# Mutations in a minibinder against a sensor histidine kinase

An exposed, highly charged helix poses a chemical problem: its side chains are well solvated, and a partner must repay the cost of displacing that water. The target here, a sensor histidine kinase from Parageobacillus thermoglucosidasius, presented such a surface to a 64-residue helical minibinder.

Target sequence, possibly a single domain: MEQVGLREALDELIKKFHLRSNIKVEWNIHVPTKLDEERELAVYRMIQELLNNALKHSQASHIQLTLEVQNEEVQLHYIDNGIGIDMKKLNHCDGKLGLFGIKERVQGLGGTCEMTSQLGEGLDIRITIPL

Starting binder: PRAERVLEYSPRIARTAPSEDEAFDEFIAYLRRRLDDFSDEELDDIFRISYRMIRRYFRARRRQ

The two are predicted to dock like this:
């Protein structure tokens, strides 16, 4: 991570995802300023967990992933067109999904995490983390 | 061992592919046919090394 920029690390991660998946990932990154190491690692780990969740549970054919630094916040937006999840079960700790860990990580950085899902309508996750 | 021999294939892909995207497509297809030959850890290492080699090759090519 320290020797490789965040953009290159994420590109590598997404290309490797296609080794085991036919899910199309449409991704956009606009990070005009360098993030500190804590936030870079957090972003990398969250995207890694989101992709792993998609691989194992989503049955999606398409993912939209946007990472931006705007208004002095890191903004991460994830959308898939999969089967969705039962939000009630998420709060009772399916640690295998990793989504609970994302919420805790975001809260630990002073951010917000909004997850919305309807069965059959995919998953929409919007994360903000202050700089 | 086997990982090292697969890694020798990556330079050949980079030299023969018309573009960086096509090089990665070919490399991913190559590995998908051989997933059972390697553990998850070995595949991660192979991919990381080959990804960086292919990127470096095409970056150097663009500067000419």
């Amino acid at each position: 991570m320290e020797q490789v920029g965040l953009r290159e690390a994420l590109d590598e991660l997404i290309k490797k995802f296609h080794l085991r998946s036919n899910i199309k990932v449409e991704w956009n990154i606009h990070v005009p300023t360098k993030l500190d190491e804590e936030r870079e690692l957090a972003v990398y780990r969250m995207i890694q967990e989101l992709l792993n969740n998609a691989l194992k549970h989503s049955q999606a054919s398409h993912i939209q992933l946007t990472l931006e630094v705007q208004n002095e916040e890191v903004q991460l937006h994830y959308i898939d067109n999969g089967i969705g999840i039962d939000m009630k079960k998420l709060n009772h700790c399916d640690g295998k999904l990793g989504l609970f860990g994302i919420k805790e990580r975001v809260q630990g950085l002073g951010g917000t995490c909004e997850m919305t899902s309807q069965l059959g309508e995919g998953l929409d996750i919007r994360i903000t983390i202050p700089l | 061992p086997r990982a090292e021999r697969v890694l020798e294939y990556s330079p050949r892909i980079a030299r023969t592919a018309p573009s960086e995207d096509e090089a990665f497509d070919e490399f991913i297809a190559y590995l998908r046919r051989r997933l059972d030959d390697f553990s998850d850890e070995e595949l991660d290492d192979i991919f990381r090394i080959s990804y960086r080699m292919i990127r470096r090759y095409f970056r150097a090519r663009r500067r000419q």

All structures and binding outcomes were computational estimates, and none was measured. In each trial, a script mutated the best design so far, called the parent. Residues belong to the binder unless marked as the target's.

## Trial 1: F to D at position 24

The F to D mutant at position 24 looked like a step backward in predicted binding. A carboxylate replaced an aromatic ring in helix 2, but neither design could be placed reliably on the target, so contacts offered no explanation.

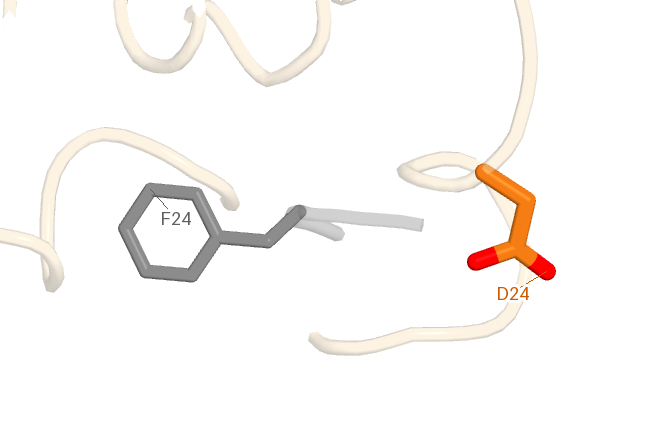
F to D at position 24, with no target residue near enough to draw; close-ups show old side chains gray, new ones orange and target residues blue. The close-ups each come from a single predicted structure, whose polar contacts are dashed; only those that persist from model to model count as bonds in the text.

## Trial 2: F to I at position 47

The binder was altered from F to I at position 47, and its predicted grip loosened. This helix 3 side chain stayed hydrophobic but lost its ring. Docking remained uncertain, leaving the cause unknown.

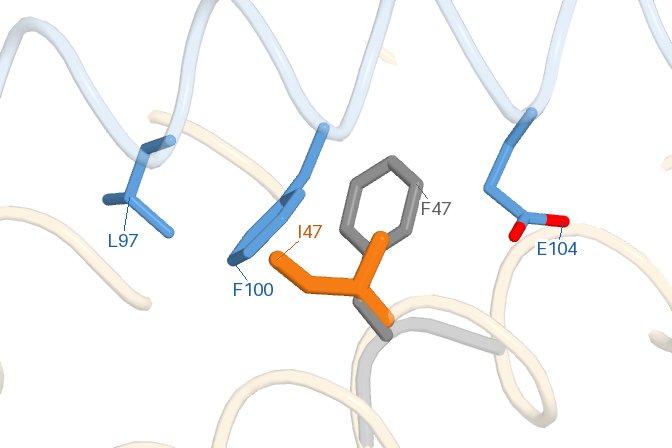
F to I at position 47, with target L97, F100 and E104.

## Trial 3: I to D at position 28, L to S at 31, L to M at 35, R to Y at 48

These four mutations amounted to a predicted downgrade. Helix 2 lost hydrophobic character and helix 3 lost a positive charge, but without a dependable pose neither change could be tied to a contact.

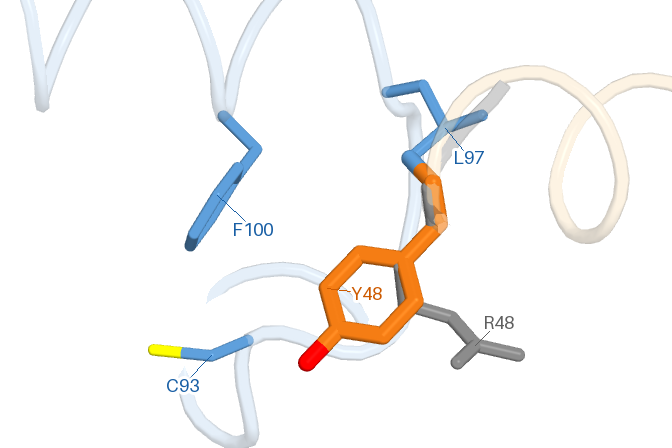
R to Y at position 48, with target C93, L97 and F100.

## Trial 4: Y to K at position 51

The Y to K variant at position 51 showed poorer computed binding. A flexible cation replaced a phenol on helix 3, and the binder's placement stayed too uncertain to interpret.

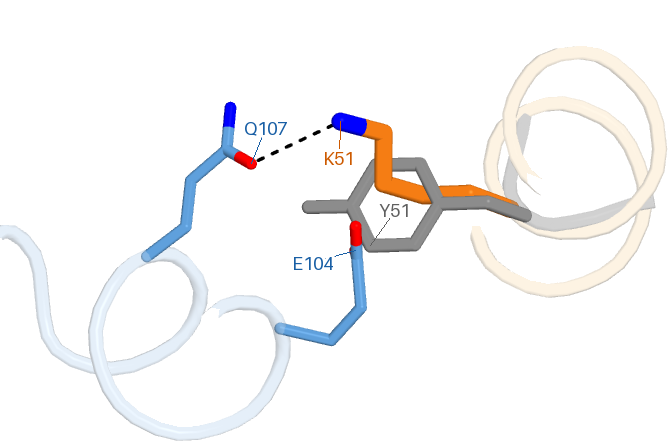
Y to K at position 51, with target E104 and Q107.

## Trial 5: L to W at position 31, L to Y at 35

In a word, the prediction for this pair was worse. Bulky aromatics replaced two helix 2 leucines without yielding a credible interface. The starting design remained the parent.

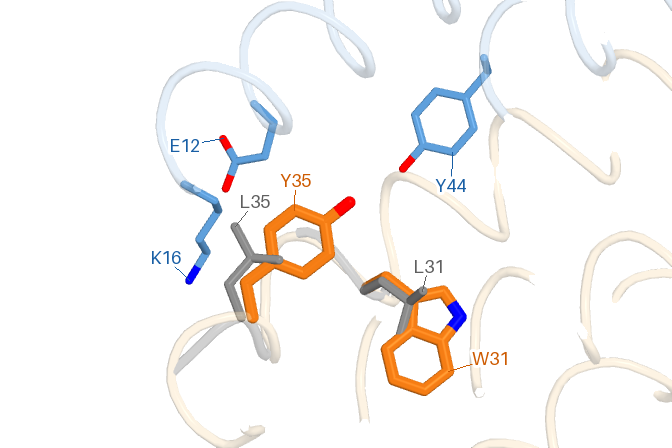
L to W at position 31 and L to Y at 35, with target E12, K16 and Y44.

## Trial 6: R to S at position 48

The R to S mutant at position 48 looked like an improvement in predicted binding and became the parent. The previously unsettled binder now had a defined pose, with S48 on helix 3 hydrogen bonding to target E12. Although arginine could in principle pair with glutamate, the small hydroxyl may have let the helices approach more closely.

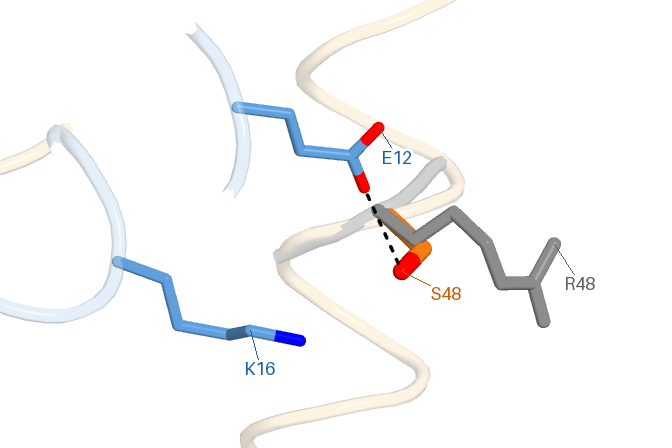
R to S at position 48, with target E12 and K16.

## Trial 7: D to E at position 21, L to A at 43

These two mutations tightened the modelled grip and were carried forward. D21 had no steady contact, whereas the longer E21 formed a salt bridge with target K15, while also approaching the like charge of target D11. L43 had grazed target R20, and A43 grazed target L19 and R20. Neighboring D44 gained packing against target K16. Neither mutation could be credited alone.

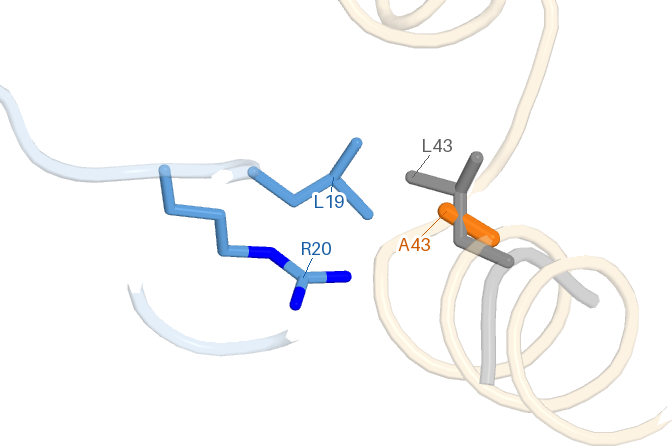
L to A at position 43, with target L19 and R20.

## Trial 8: F to Y at position 47

F to Y at position 47 was a large downgrade to predicted binding. F47 had rested against target K15, K16 and L19. Y47 hydrogen bonded to the backbone of target E12 and K16 and lay against target E12, K15 and K16, losing the leucine contact. I28 shifted from target K15 to L19, and D44 lost its packing with target K16. The new bonds apparently did not repay the burial of a hydroxyl and the disturbed packing.

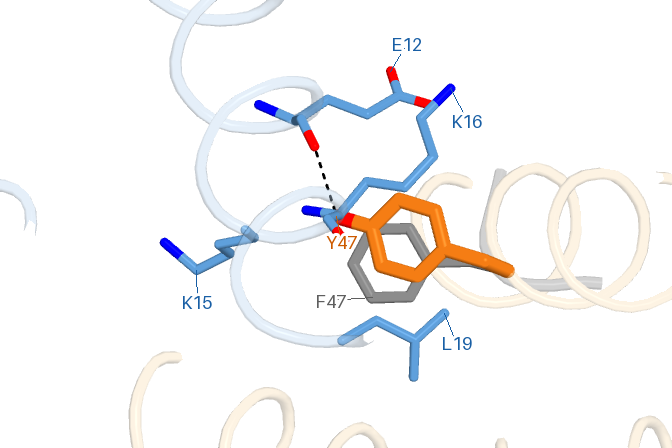
F to Y at position 47, with target E12, K15, K16 and L19.

## Trial 9: L to D at position 31, R to Q at 55

This variant showed far poorer computed binding. L31 had packed against target L19, and R55 had lain along target E8 and formed a salt bridge with it. Afterward, no reliable pose remained. Charging a hydrophobic contact, neutralizing the arginine, or both could have been responsible.

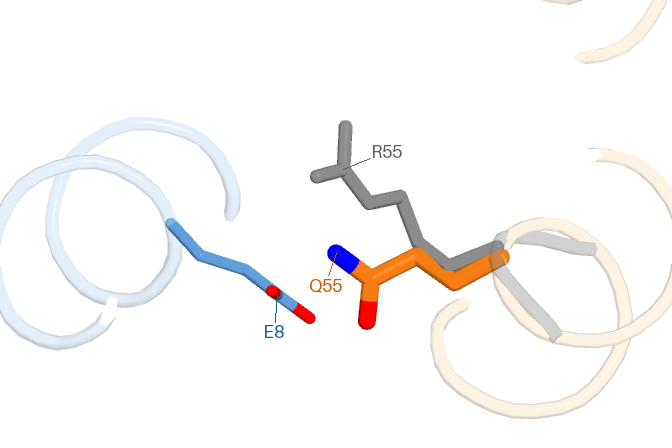
R to Q at position 55, with target E8.

## Trial 10: S to A at position 10

The computed verdict on S to A at position 10 was better, and the mutation was kept. Neither residue made steady contact with the target, although I28 gained packing against target H18. Alanine favors helices and may have steadied helix 1, an indirect effect that the contacts could not establish.

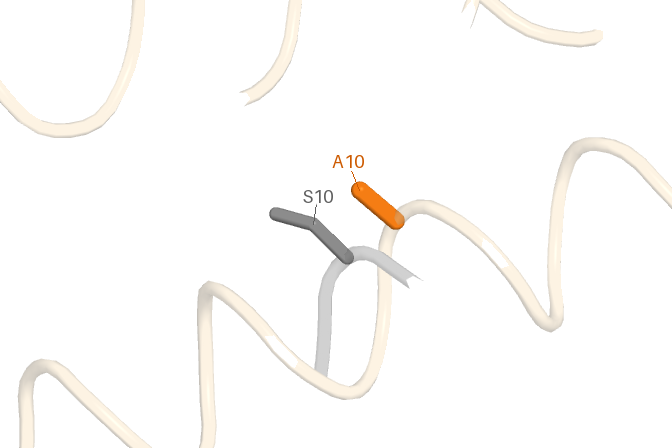
S to A at position 10, with no target residue near enough to draw.

## Trial 11: P to S at position 1, A to R at 3, P to E at 11, R to A at 63

This quadruple mutant looked like a step forward in predicted binding and became the parent. None of these positions steadily touched the target before or after. Elsewhere, E21 no longer sat near the like charge of target D11, and R52 lost a salt bridge with target E12. Removing a proline from helix 1 may have helped, but that change was not isolated.

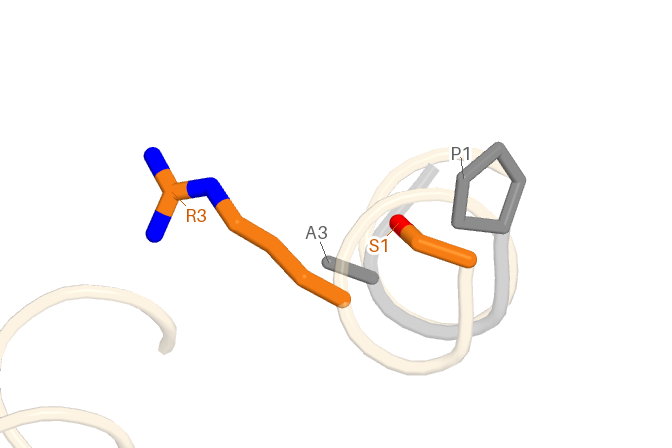
P to S at position 1 and A to R at 3, with no target residue near enough to draw.

## Trial 12: L to M at position 31, D to A at 44

With these two mutations, the predicted grip loosened greatly. In the parent, L31 met target L19, while D44 lay against target K16 and paired with target R20. The variant could not be docked with confidence. Loss of the carboxylate and a poorer fit of flexible methionine were both plausible causes.

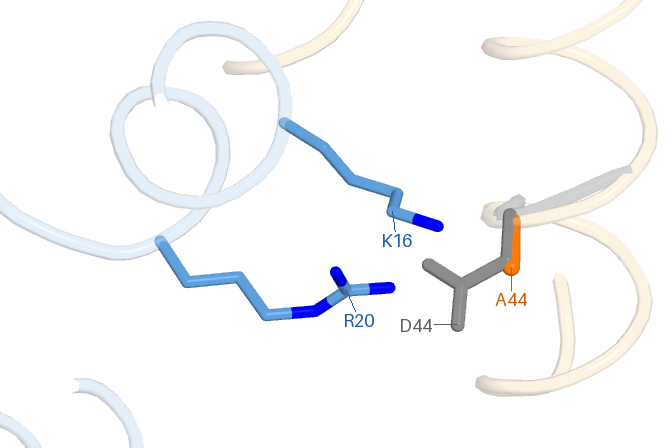
D to A at position 44, with target K16 and R20.

## Trial 13: E to Q at position 21

E to Q at position 21 was roughly neutral for predicted binding, and the parent was retained. The amide lost the salt bridge with target K15 and found no steady replacement, suggesting that this ion pair contributed little.

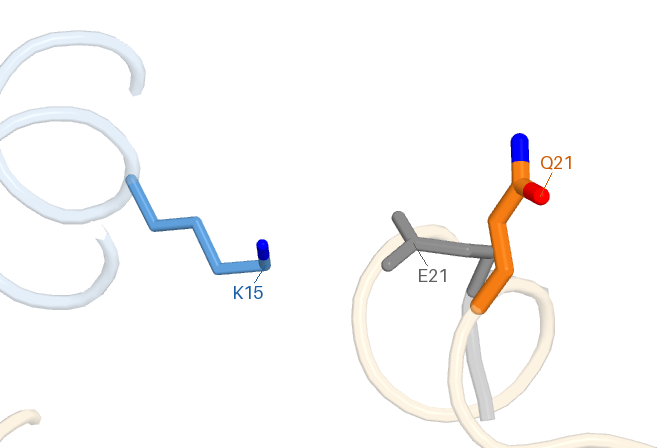
E to Q at position 21, with target K15.

## Trial 14: L to F at position 31, R to F at 32

The double phenylalanine variant showed much poorer modelled binding. Both original residues had packed against target L19, and R32 had hydrogen bonded to target N22 and the backbone of target H18 and S21. The binder adopted a different pose, with F31 lacking steady contact and F32 lying against target A9, L41 and Y44, making a backbone hydrogen bond to the last. A phenyl ring cannot replace arginine's hydrogen bond donors, which may have contributed.

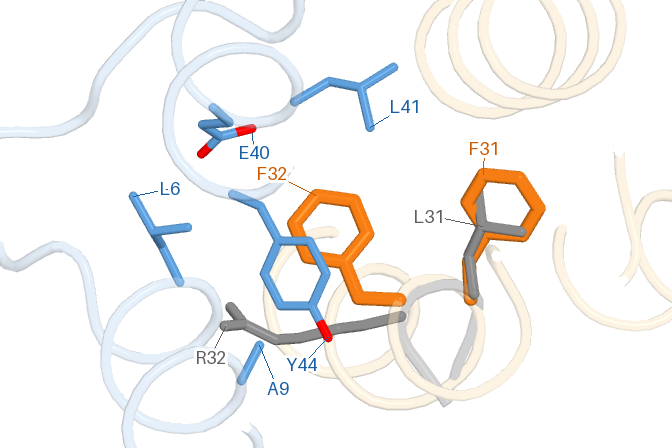
L to F at position 31 and R to F at 32, with target L6, A9, E40, L41 and Y44.

## Trial 15: L to R at position 35, D to N at 40, A to E at 43, D to E at 44

In brief, the prediction for this set was far worse. R35 exchanged leucine's packing against target L19 for a hydrogen bond to its backbone. N40 only brushed target R20, losing aspartate's salt bridge and backbone hydrogen bond. E43 lay against target L19, whereas alanine had grazed target R20. E44 still paired with target R20 but left target K16, and F47 lost contact with target E12. Surrounding a leucine with charges while removing an ion pair was probably costly.

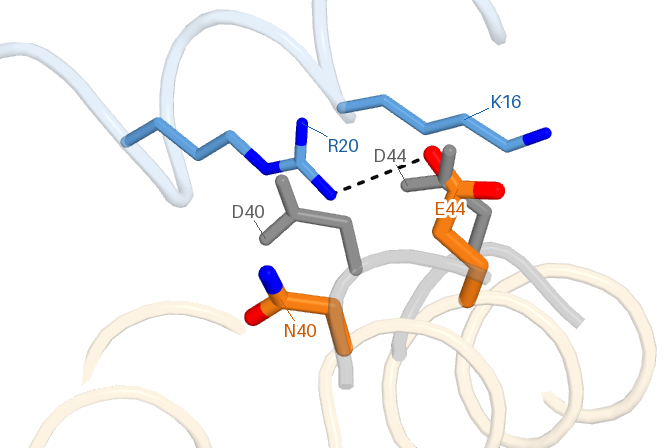
D to N at position 40 and D to E at 44, with target K16 and R20.

## Trial 16: Y to E at position 51

The Y to E mutant at position 51 looked like a large step backward in predicted binding. Y51 had spanned target E8, D11, E12 and K15 and hydrogen bonded to that aspartate. E51 left no dependable pose, probably because it removed a broad packing surface and brought negative charge to an acidic patch.

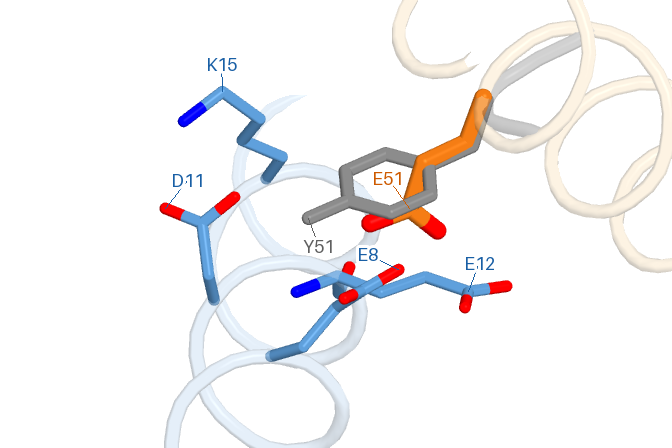
Y to E at position 51, with target E8, D11, E12 and K15.

## Trial 17: L to A at position 31

The binder was altered from L to A at position 31, and its computed grip weakened sharply. Leucine had packed against target L19, which alanine scarcely reached, and F47 lost contact with target E12. This single mutation suggested that sufficient nonpolar bulk was needed here.

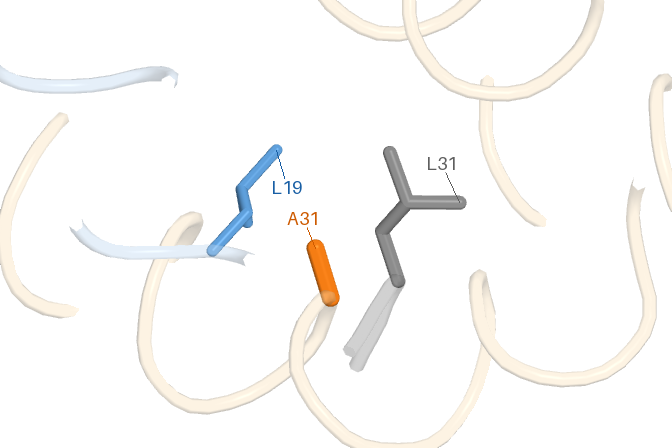
L to A at position 31, with target L19.

## Trial 18: F to D at position 47

F to D at position 47 was a severe predicted downgrade. The ring had covered target E12, K15, K16 and L19, and with aspartate the binder had no reliable placement. Despite the nearby lysines, a short carboxylate apparently could not substitute for that packing.

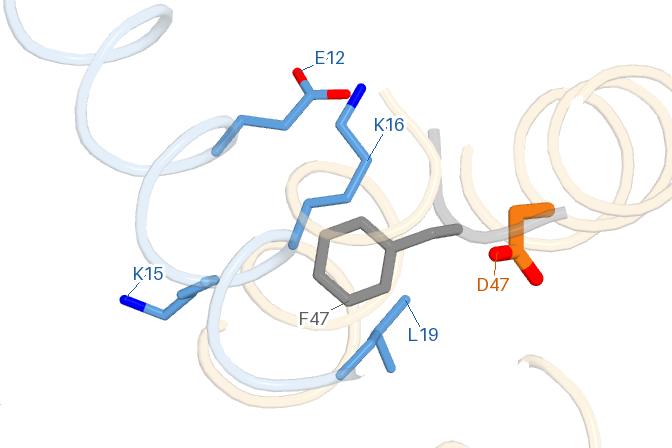
F to D at position 47, with target E12, K15, K16 and L19.

## The final design

The best design came from trial 11, with a confidently modelled interface and far better predicted binding than the start. It carried S1, R3, A10, E11, E21, A43, S48 and A63.

Final binder: SRRERVLEYAERIARTAPSEEEAFDEFIAYLRRRLDDFSDEEADDIFSISYRMIRRYFRARRAQ

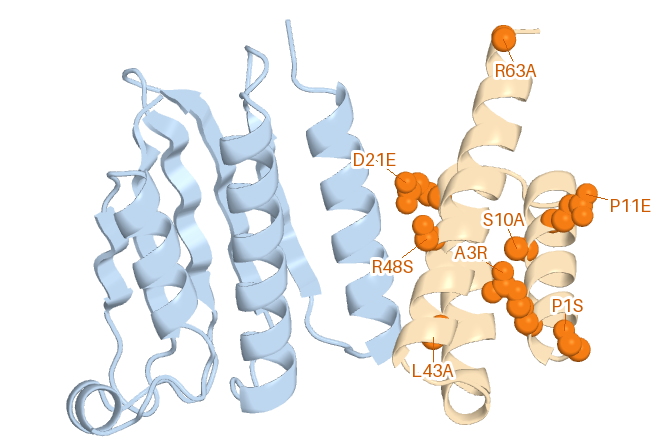
The final complex, with the target pale blue, the binder pale orange and side chains that differ from the start as orange spheres.

## What the predictions favored

The predictions favored binder helices 2 and 3 lying against target residues 8 to 22. At the center, L31, L35 and F47 surrounded target L19, while F24 and I28 lay against target K15. Leucine was preferred at position 31 and phenylalanine at 47, where even an added hydroxyl was costly.

Complementary polar groups flanked this center. The acidic patch of target E8, D11 and E12 was met by a small hydroxyl at position 48, tyrosine at 51, and arginines at 55 and 59. At the other end, D40 and D44 paired with target R20, and R32 hydrogen bonded to the end of the target helix, although none of these charged residues was tested alone. The salt bridge from position 21 appeared dispensable.

The predictions argued against shrinking position 31, replacing the aromatics at 47 and 51, or restoring arginine at 48. Less directly, they disfavored adding charges around target L19 and removing the flanking ion pairs.